# Nanobody substitutions at a helical site on Whirlin

The target was Whirlin from Apocrita, represented by a sequence that may cover only one domain of the protein. The site was largely helical, with adjoining loops, and mixed acidic side chains with hydrophobic ones. All structures and effects on binding were computational estimates, and none was tested experimentally.

Target sequence: MHTVSAATAAMVEEKARVVLARSERAALSQLLADYRTRRMTIEELVVSLGDLLNTHEKLTLLTELRELVDSKDRAAFDDLVYRPRVAMARVCFE

Starting nanobody (VHH) sequence: EVQLVESGGGLVQPGGSLRLSCAASGFTLQYYFLSWVRQAPGKGLEWIGRINLSGNTEYNPSLQSLVTISRDNSKNTLYLQMNSLRAEDTATYYCARGPSRRVEYLSYWGQGTTVTVSS

Predicted structure:
Amino acid sequence: MHTVSAATAAMVEEKARVVLARSERAALSQLLADYRTRRMTIEELVVSLGDLLNTHEKLTLLTELRELVDSKDRAAFDDLVYRPRVAMARVCFE
Amino acid sequence: EVQLVESGGGLVQPGGSLRLSCAASGFTLQYYFLSWVRQAPGKGLEWIGRINLSGNTEYNPSLQSLVTISRDNSKNTLYLQMNSLRAEDTATYYCARGPSRRVEYLSYWGQGTTVTVSS
Repeated sequence: MHTVSAATAAMVEEKARVVLARSERAALSQLLADYRTRRMTIEELVVSLGDLLNTHEKLTLLTELRELVDSKDRAAFDDLVYRPRVAMARVCFE
Repeated sequence: EVQLVESGGGLVQPGGSLRLSCAASGFTLQYYFLSWVRQAPGKGLEWIGRINLSGNTEYNPSLQSLVTISRDNSKNTLYLQMNSLRAEDTATYYCARGPSRRVEYLSYWGQGTTVTVSS
């Protein structure tokens, strides 16, 4: 909220409109809402995003979505997204 | 508040079938990884399987012929169908939330429902 500008949020929403179907955008909105309200951990968010963003075009959204992640969670986001074998040992999906 | 409540346990005869339910509240179950786990008397926790947000399931290989995980998103409820039950399937069955198949990393557990397989 205070860590994310309105311009950043609008930019993410516009790219999501381009790359995601309506049902996928609804799922994304719910995941982000649950994360913002602390109902979903950063680990759950990243794993669910990986399941949702299942094509190369959809995966490009992760760069923009990173900007919506709380600053305290960005290192965890990067570890889970860009080094999944090491970070994913705790979540064990390989 | 996140809650998981299991139900449907009870006494069943060997060779029988049973469907367990796990009602979720405080979150929309559809968007989370959910697991079933069991603990037989005097034994450790055994991971049974899980479902992800796309509806895909993964099972413990030793159990996969006996169990089926499904969900009903409109009821916010997870199910475990068990068939061809044997005495060794007597256990307390739990649902748990989290993206790991390692039980020590699952958060938010239900209280469990007890299944007894006996003549």

Residues were numbered sequentially along each chain, without an antibody numbering scheme. Each design was made from the current lead, initially the starting nanobody, and compared with it.

## 1. Y31F, F33L and Y105P

The design combining Y31F and F33L in CDR1 with Y105P in CDR3 ranked lower than the starting nanobody. The binder's Tyr31 had rested against target Ala27 and Gln30, Phe33 against target Val47, and Tyr105 against target Arg90. The variant had no reliable pose, and the effects of removing a hydroxyl, losing aromatic rings and constraining the backbone could not be separated.

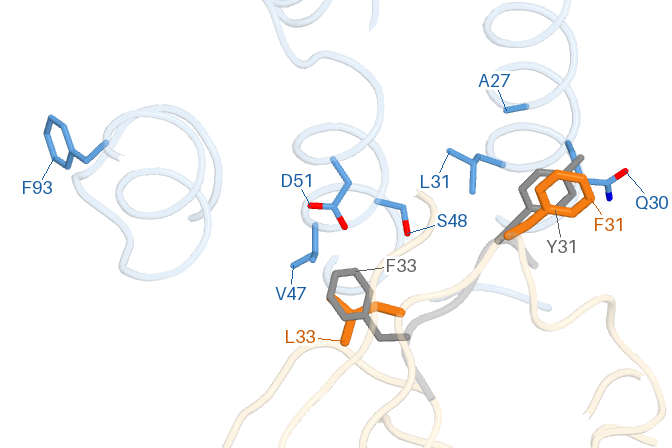
Y31F and F33L are shown with old side chains in gray, new ones in orange, and target residues including Ala27, Gln30 and Val47 in blue. Throughout, dashed lines are the polar contacts of just the one model drawn; the discussion ignores those that don't recur across predictions.

## 2. T28Q, Y31M and R97K

Together, T28Q and Y31M in CDR1 and R97K in CDR3 were predicted to be damaging. Binder Thr28 had made no persistent contact, but Arg97 had formed a salt bridge with target Glu44 and a hydrogen bond to the backbone of target Arg39. Lysine retains the charge without arginine's branched group of donors, so it may have failed to serve both partners. Losing the binder's Tyr31 ring was another possible cause, and no dependable pose settled the question.

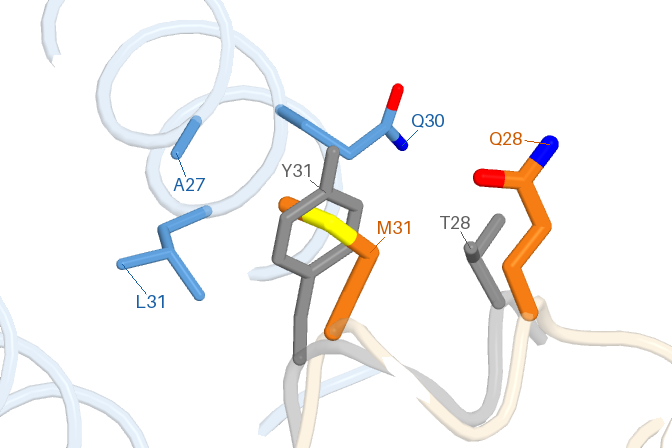
Y31M and T28Q are shown with target Ala27, Gln30 and Leu31.

## 3. G26R and G98N

With G26R in CDR1 and G98N in CDR3, the nanobody scored below the current lead. Its Gly26 had only grazed target Arg39, and its Gly98 target Glu44. These slight contacts did not explain the result, and the variant's placement was uncertain. Glycine permits tight spacing and unusual backbone angles, which either loop may have needed.

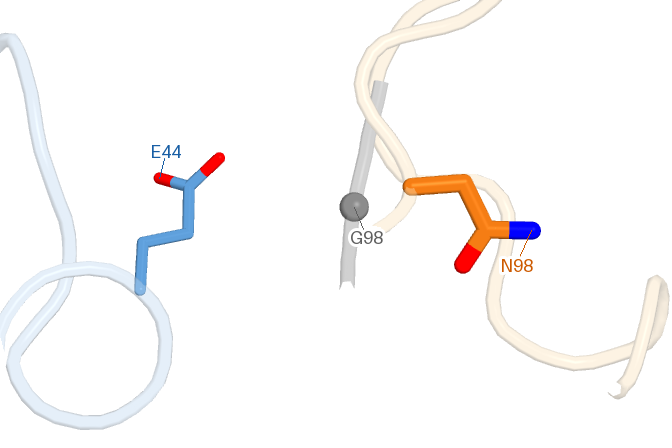
G98N is shown with target Glu44.

## 4. Y31T and P99W

The design carrying Y31T in CDR1 and P99W in CDR3 was predicted to bind worse. Binder Pro99 had sat against target Glu44, Val47 and Val91, where tryptophan may have been too bulky. Threonine may also have been too short to replace the binder's Tyr31 against target Ala27 and Gln30. The new contacts could not be established.

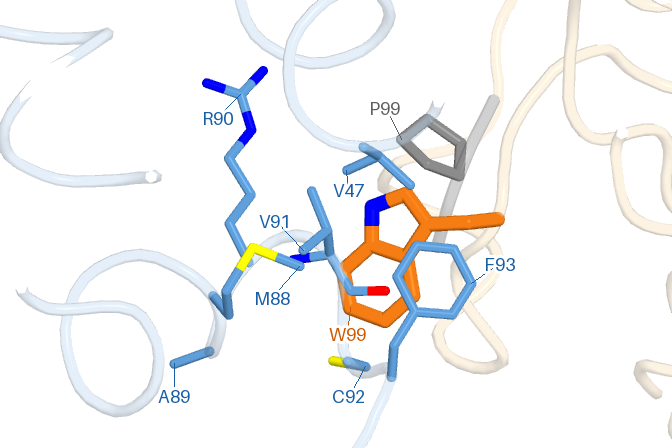
P99W is overlaid on the earlier pose, with target residues including Val47, Val91 and Cys92.

## 5. Y31F, F33W and S100G

Combining Y31F and F33W in CDR1 with S100G in CDR3 gave a design that ranked lower. Both CDR1 positions stayed aromatic, yet no convincing pose emerged. The larger tryptophan might have crowded target Val47, while glycine removed the side chain at a position that had touched target Val91. The missing tyrosine hydroxyl could also have mattered.

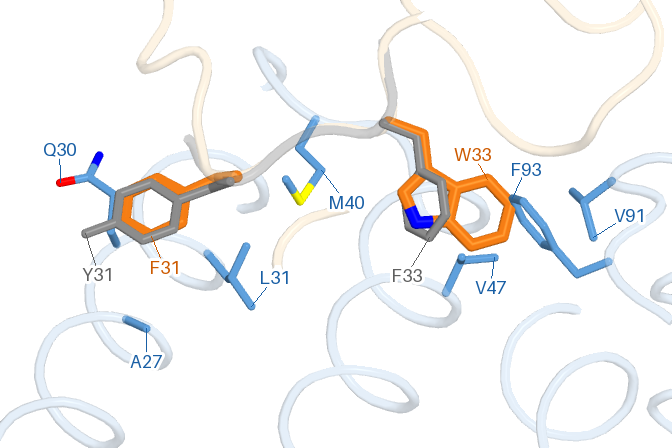
Y31F and F33W are overlaid on the earlier pose, with target residues including Ala27, Gln30 and Val47.

## 6. L53G and R101S

The pairing of L53G in CDR2 with R101S in CDR3 was predicted to be damaging. Binder Leu53 had lain against target Ser48 and Asp51, and binder Arg101 had hydrogen-bonded to the backbone of target Cys92. Shortening both plausibly cost packing surface and reach, although the variant could not be placed reliably.

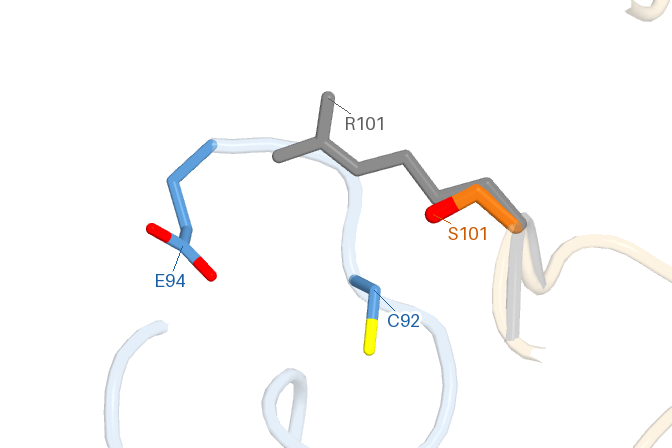
R101S is overlaid on the earlier pose, with target Cys92 and Glu94.

## 7. T28S and Y32L

The CDR1 substitutions T28S and Y32L together scored below the current lead. Unlike the binder's Thr28, its Tyr32 had been closely engaged, hydrogen-bonding to target Asp34 and the Arg39 backbone while contacting target Met40 and Glu44. A leucine side chain cannot form hydrogen bonds, making Y32L the likelier cause, though the new pose was unresolved.

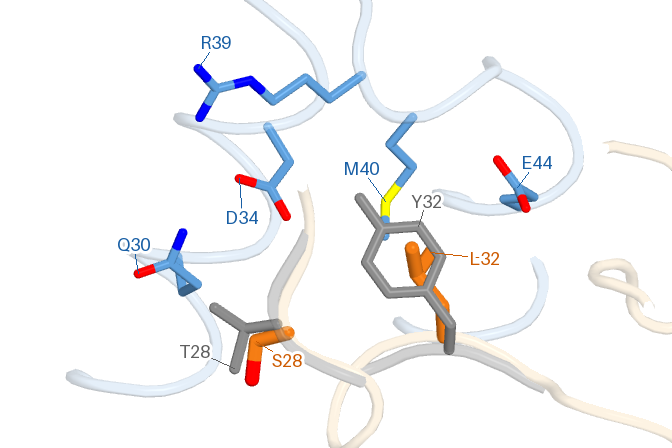
Y32L and T28S are overlaid on the earlier pose, with target residues including Asp34, Met40 and Glu44.

## 8. N52S, Y105F and S107R

The design with N52S in CDR2 and Y105F and S107R in CDR3 ranked higher and became the current lead. Binder Ser52 kept asparagine's hydrogen bond to target Asp51, though not its packing. Phe105 lost the tyrosine's contact with target Arg90, and Arg107 merely brushed target Thr41.

Elsewhere, binder Phe33 gained contact with target Asp51 and Leu53 with target Leu31, while Pro99 lost contact with target Val91. The smaller serine may have let its neighbors settle closer to the target, but no substitution could be credited individually. All three were carried forward.

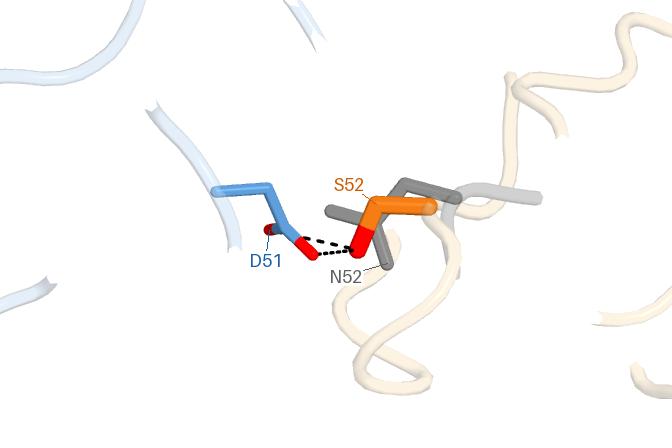
N52S is shown with target Asp51.

## 9. G98R and P99Y

Introducing G98R and P99Y into CDR3 gave a design predicted to bind far worse than the new lead. Binder Gly98 had lightly touched target Glu44, and Pro99 had fitted against target Glu43, Glu44 and Val47. Although arginine complements acidic residues, adjacent large side chains probably crowded this stretch or changed its shape. No trustworthy pose was obtained.

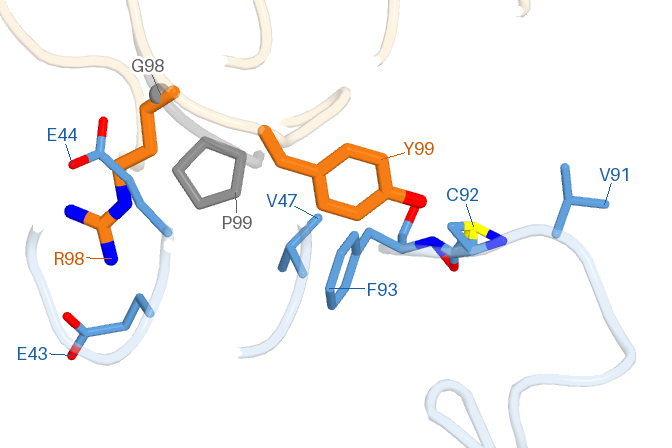
P99Y and G98R are overlaid on the earlier pose, with target residues including Glu43, Glu44 and Val47.

## 10. S54Y, P99M and R102F

The combination of S54Y in CDR2 with P99M and R102F in CDR3 ranked far lower. Binder Ser54 had hydrogen-bonded to target Asp51 through both backbone and side chain, whereas Arg102 had scarcely reached target Glu94. Tyrosine may have disrupted the close polar fit, and flexible methionine may have lost the loop shape set by the binder's Pro99. The variant's own contacts remained uncertain.

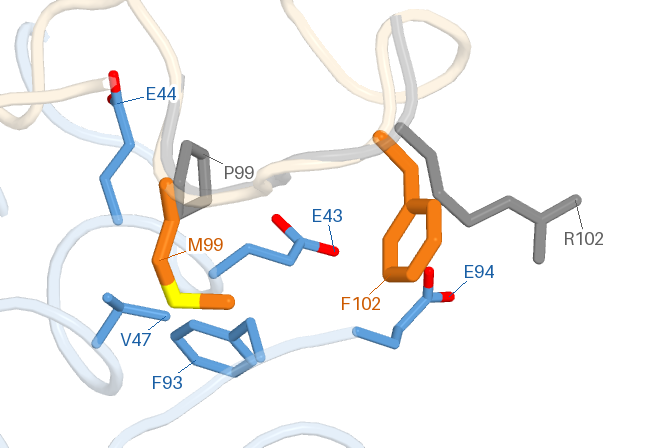
P99M and R102F are overlaid on the earlier pose, with target residues including Glu44, Val47 and Glu94.

## 11. Y32L and G98T

Y32L in CDR1 and G98T in CDR3 were jointly predicted to be severely damaging. Leucine removed the hydroxyl that had bonded to target Asp34 and the ring that had met target Met40 and Glu44. Threonine added a branched side chain where glycine had skimmed that same glutamate. Either change could have disturbed this patch, and the complex was not modeled with confidence.

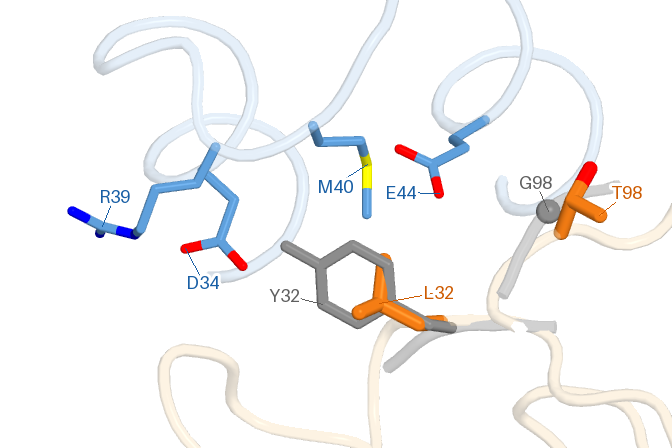
Y32L and G98T are overlaid on the earlier pose, with target Asp34, Arg39, Met40 and Glu44.

## 12. Y31H, R101V and R102Q

With Y31H in CDR1 and R101V and R102Q in CDR3, the design scored far below the current lead. The binder's arginines had made only marginal contact with target Phe93 and Glu94, but their charge may have favored this acidic site. The smaller, more polar histidine may also have covered target Ala27 and Gln30 less well than tyrosine. Without a reliable pose, both explanations stayed tentative.

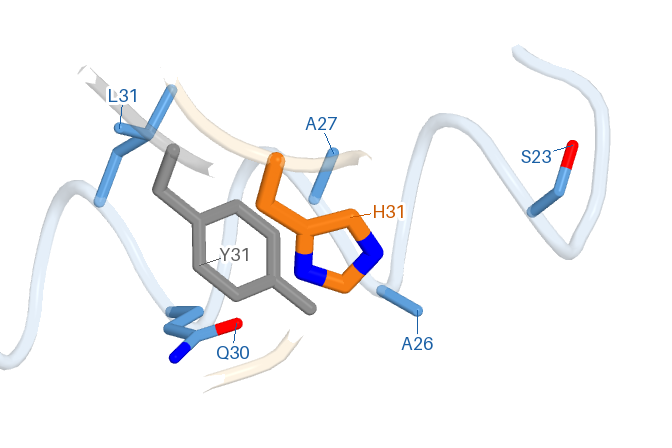
Y31H is shown with target residues including Ala27, Gln30 and Leu31.

## 13. Y32M and P99R

The nanobody bearing Y32M in CDR1 and P99R in CDR3 was predicted to bind much worse. Methionine lacked the hydroxyl that had engaged target Asp34, and a long, charged side chain replaced the compact proline beside target Val47. No clear pose emerged, and any attraction to target Glu43 or Glu44 apparently failed to compensate.

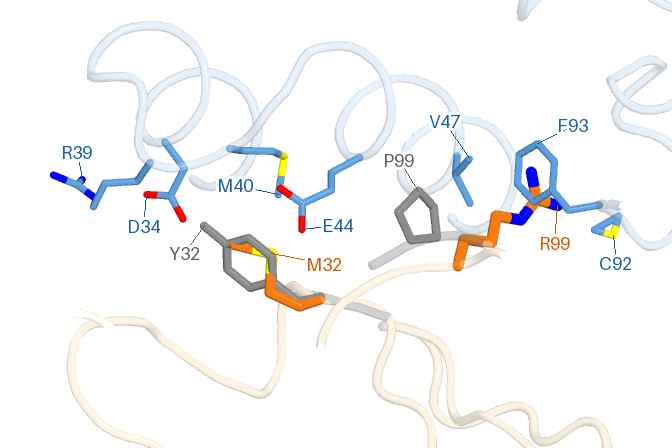
P99R and Y32M are overlaid on the earlier pose, with target residues including Asp34, Glu44 and Val47.

## 14. F33R and L53I

F33R in CDR1 with L53I in CDR2 was predicted to be advantageous, and both were kept in the new lead. Binder Arg33 preserved phenylalanine's contact with target Val47, replaced packing against target Asp51 with a salt bridge, and hydrogen-bonded to the backbone of target Cys92. Its aliphatic stem and charged tip appeared to suit this boundary between hydrophobic and acidic surface. Binder Ile53 retained contacts with target Leu31, Ser48 and Asp51 and also reached Leu52.

Elsewhere, binder Tyr31 gained a backbone hydrogen bond to target Ser48, Pro99 met target Cys92, and Arg102 met target Val91. The pair ranked higher even though binder Ser54 lost its hydrogen bonds to target Asp51.

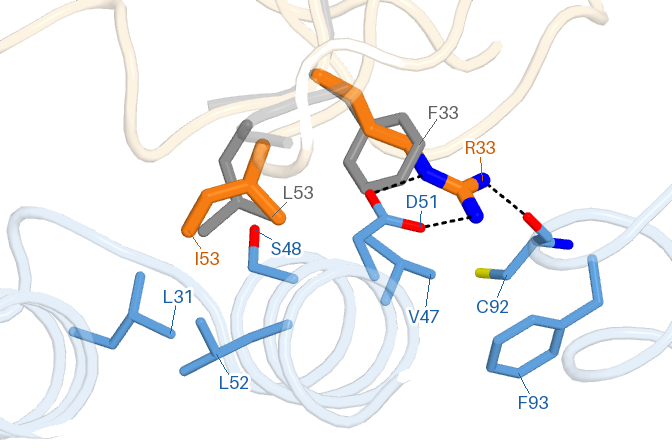
L53I and F33R are shown with target residues including Val47, Asp51, Leu52 and Cys92.

## 15. Y31V, R97K and P99V

The design with Y31V in CDR1 and R97K and P99V in CDR3 ranked far lower than the current lead. It gave up the aromatic ring beside target Ala27 and Gln30, the arginine linking target Arg39 and Glu44, and the proline against target Glu43, Glu44, Val47 and Cys92. Lysine preserved charge and valine roughly matched proline's size, so shape may have mattered. The pose was uncertain, and the loss could not be assigned to one position.

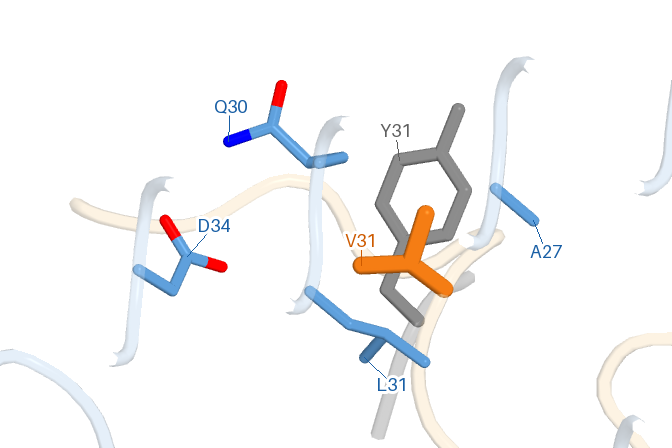
Y31V is shown with target Ala27, Gln30, Leu31 and Asp34.

## 16. S54R and F105Y

With S54R in CDR2 and F105Y in CDR3, the design scored far above the current lead and replaced it. Binder Ser54 had only skimmed target Asp51. Arg54 formed a salt bridge with target Glu24, hydrogen-bonded to target Asn54 and the backbones of target Asp51 and Leu52, and lay against target Leu52 and Asn54. Its reach and multiple donors plausibly outweighed the nearby like charge of target Lys58.

Binder Phe105 had by then rested on target Val91, and the restored tyrosine touched target Met88 as well. Binder Ile53 lost contact with target Ser48. The contacts pointed mainly to S54R, but neither substitution was examined alone.

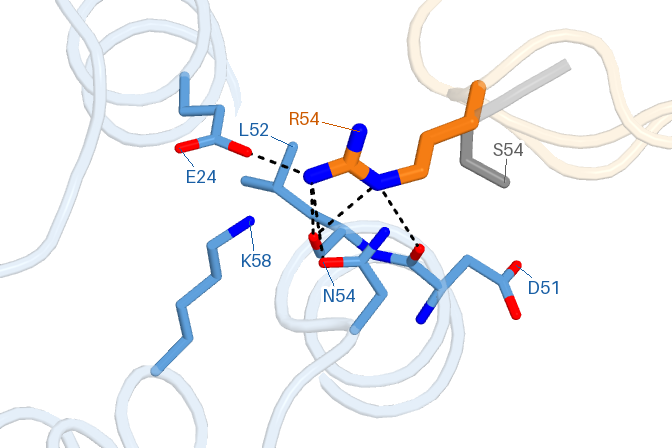
S54R is shown with target Glu24, Asp51, Leu52, Asn54 and Lys58.

## Final design and site preferences

Design 16 ranked highest overall and was predicted to bind far better than the starting nanobody. It carried F33R, N52S, L53I, S54R and S107R, and its interface was modeled with confidence.

Final sequence: EVQLVESGGGLVQPGGSLRLSCAASGFTLQYYRLSWVRQAPGKGLEWIGRISIRGNTEYNPSLQSLVTISRDNSKNTLYLQMNSLRAEDTATYYCARGPSRRVEYLRYWGQGTTVTVSS

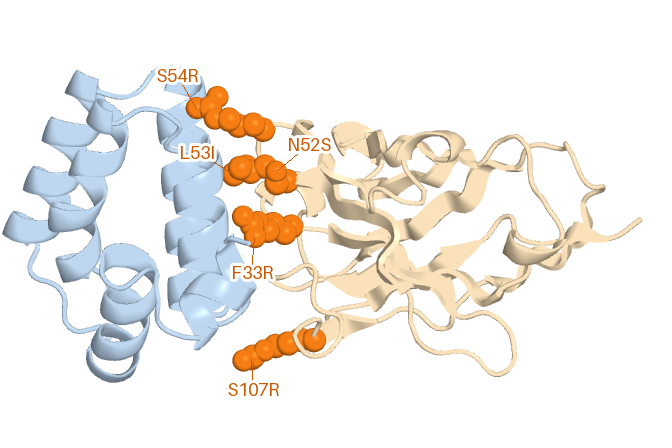
The final complex is shown with the target in pale blue, the binder in pale orange, and side chains that differ from the start as orange spheres.

The predictions favored binder arginines that paired with an acidic side chain while also bonding to the target backbone: Arg33 with target Asp51, Arg54 with target Glu24, and Arg97 with target Glu44. Around these, the preferred binder had a small residue at position 52, an aliphatic one at 53 against target Leu31 and Leu52, and tyrosines at 31 for packing and at 32 for bonding to target Asp34. In CDR3, it kept compact Gly98 and Pro99, while Ser100, Arg101, Arg102 and Tyr105 engaged the target's C-terminal stretch.

The predictions disfavored every design that replaced binder Tyr31, Tyr32, Arg97, Gly98, Pro99, Arg101 or Arg102, although these substitutions always came in combinations. Added positive charge was not sufficient, since designs with arginine at binder position 26, 98 or 99 ranked lower. Overall, they favored preserving the CDR1 tyrosines, avoiding bulk at binder positions 98 and 99, and placing arginine where it had room to reach an acidic partner.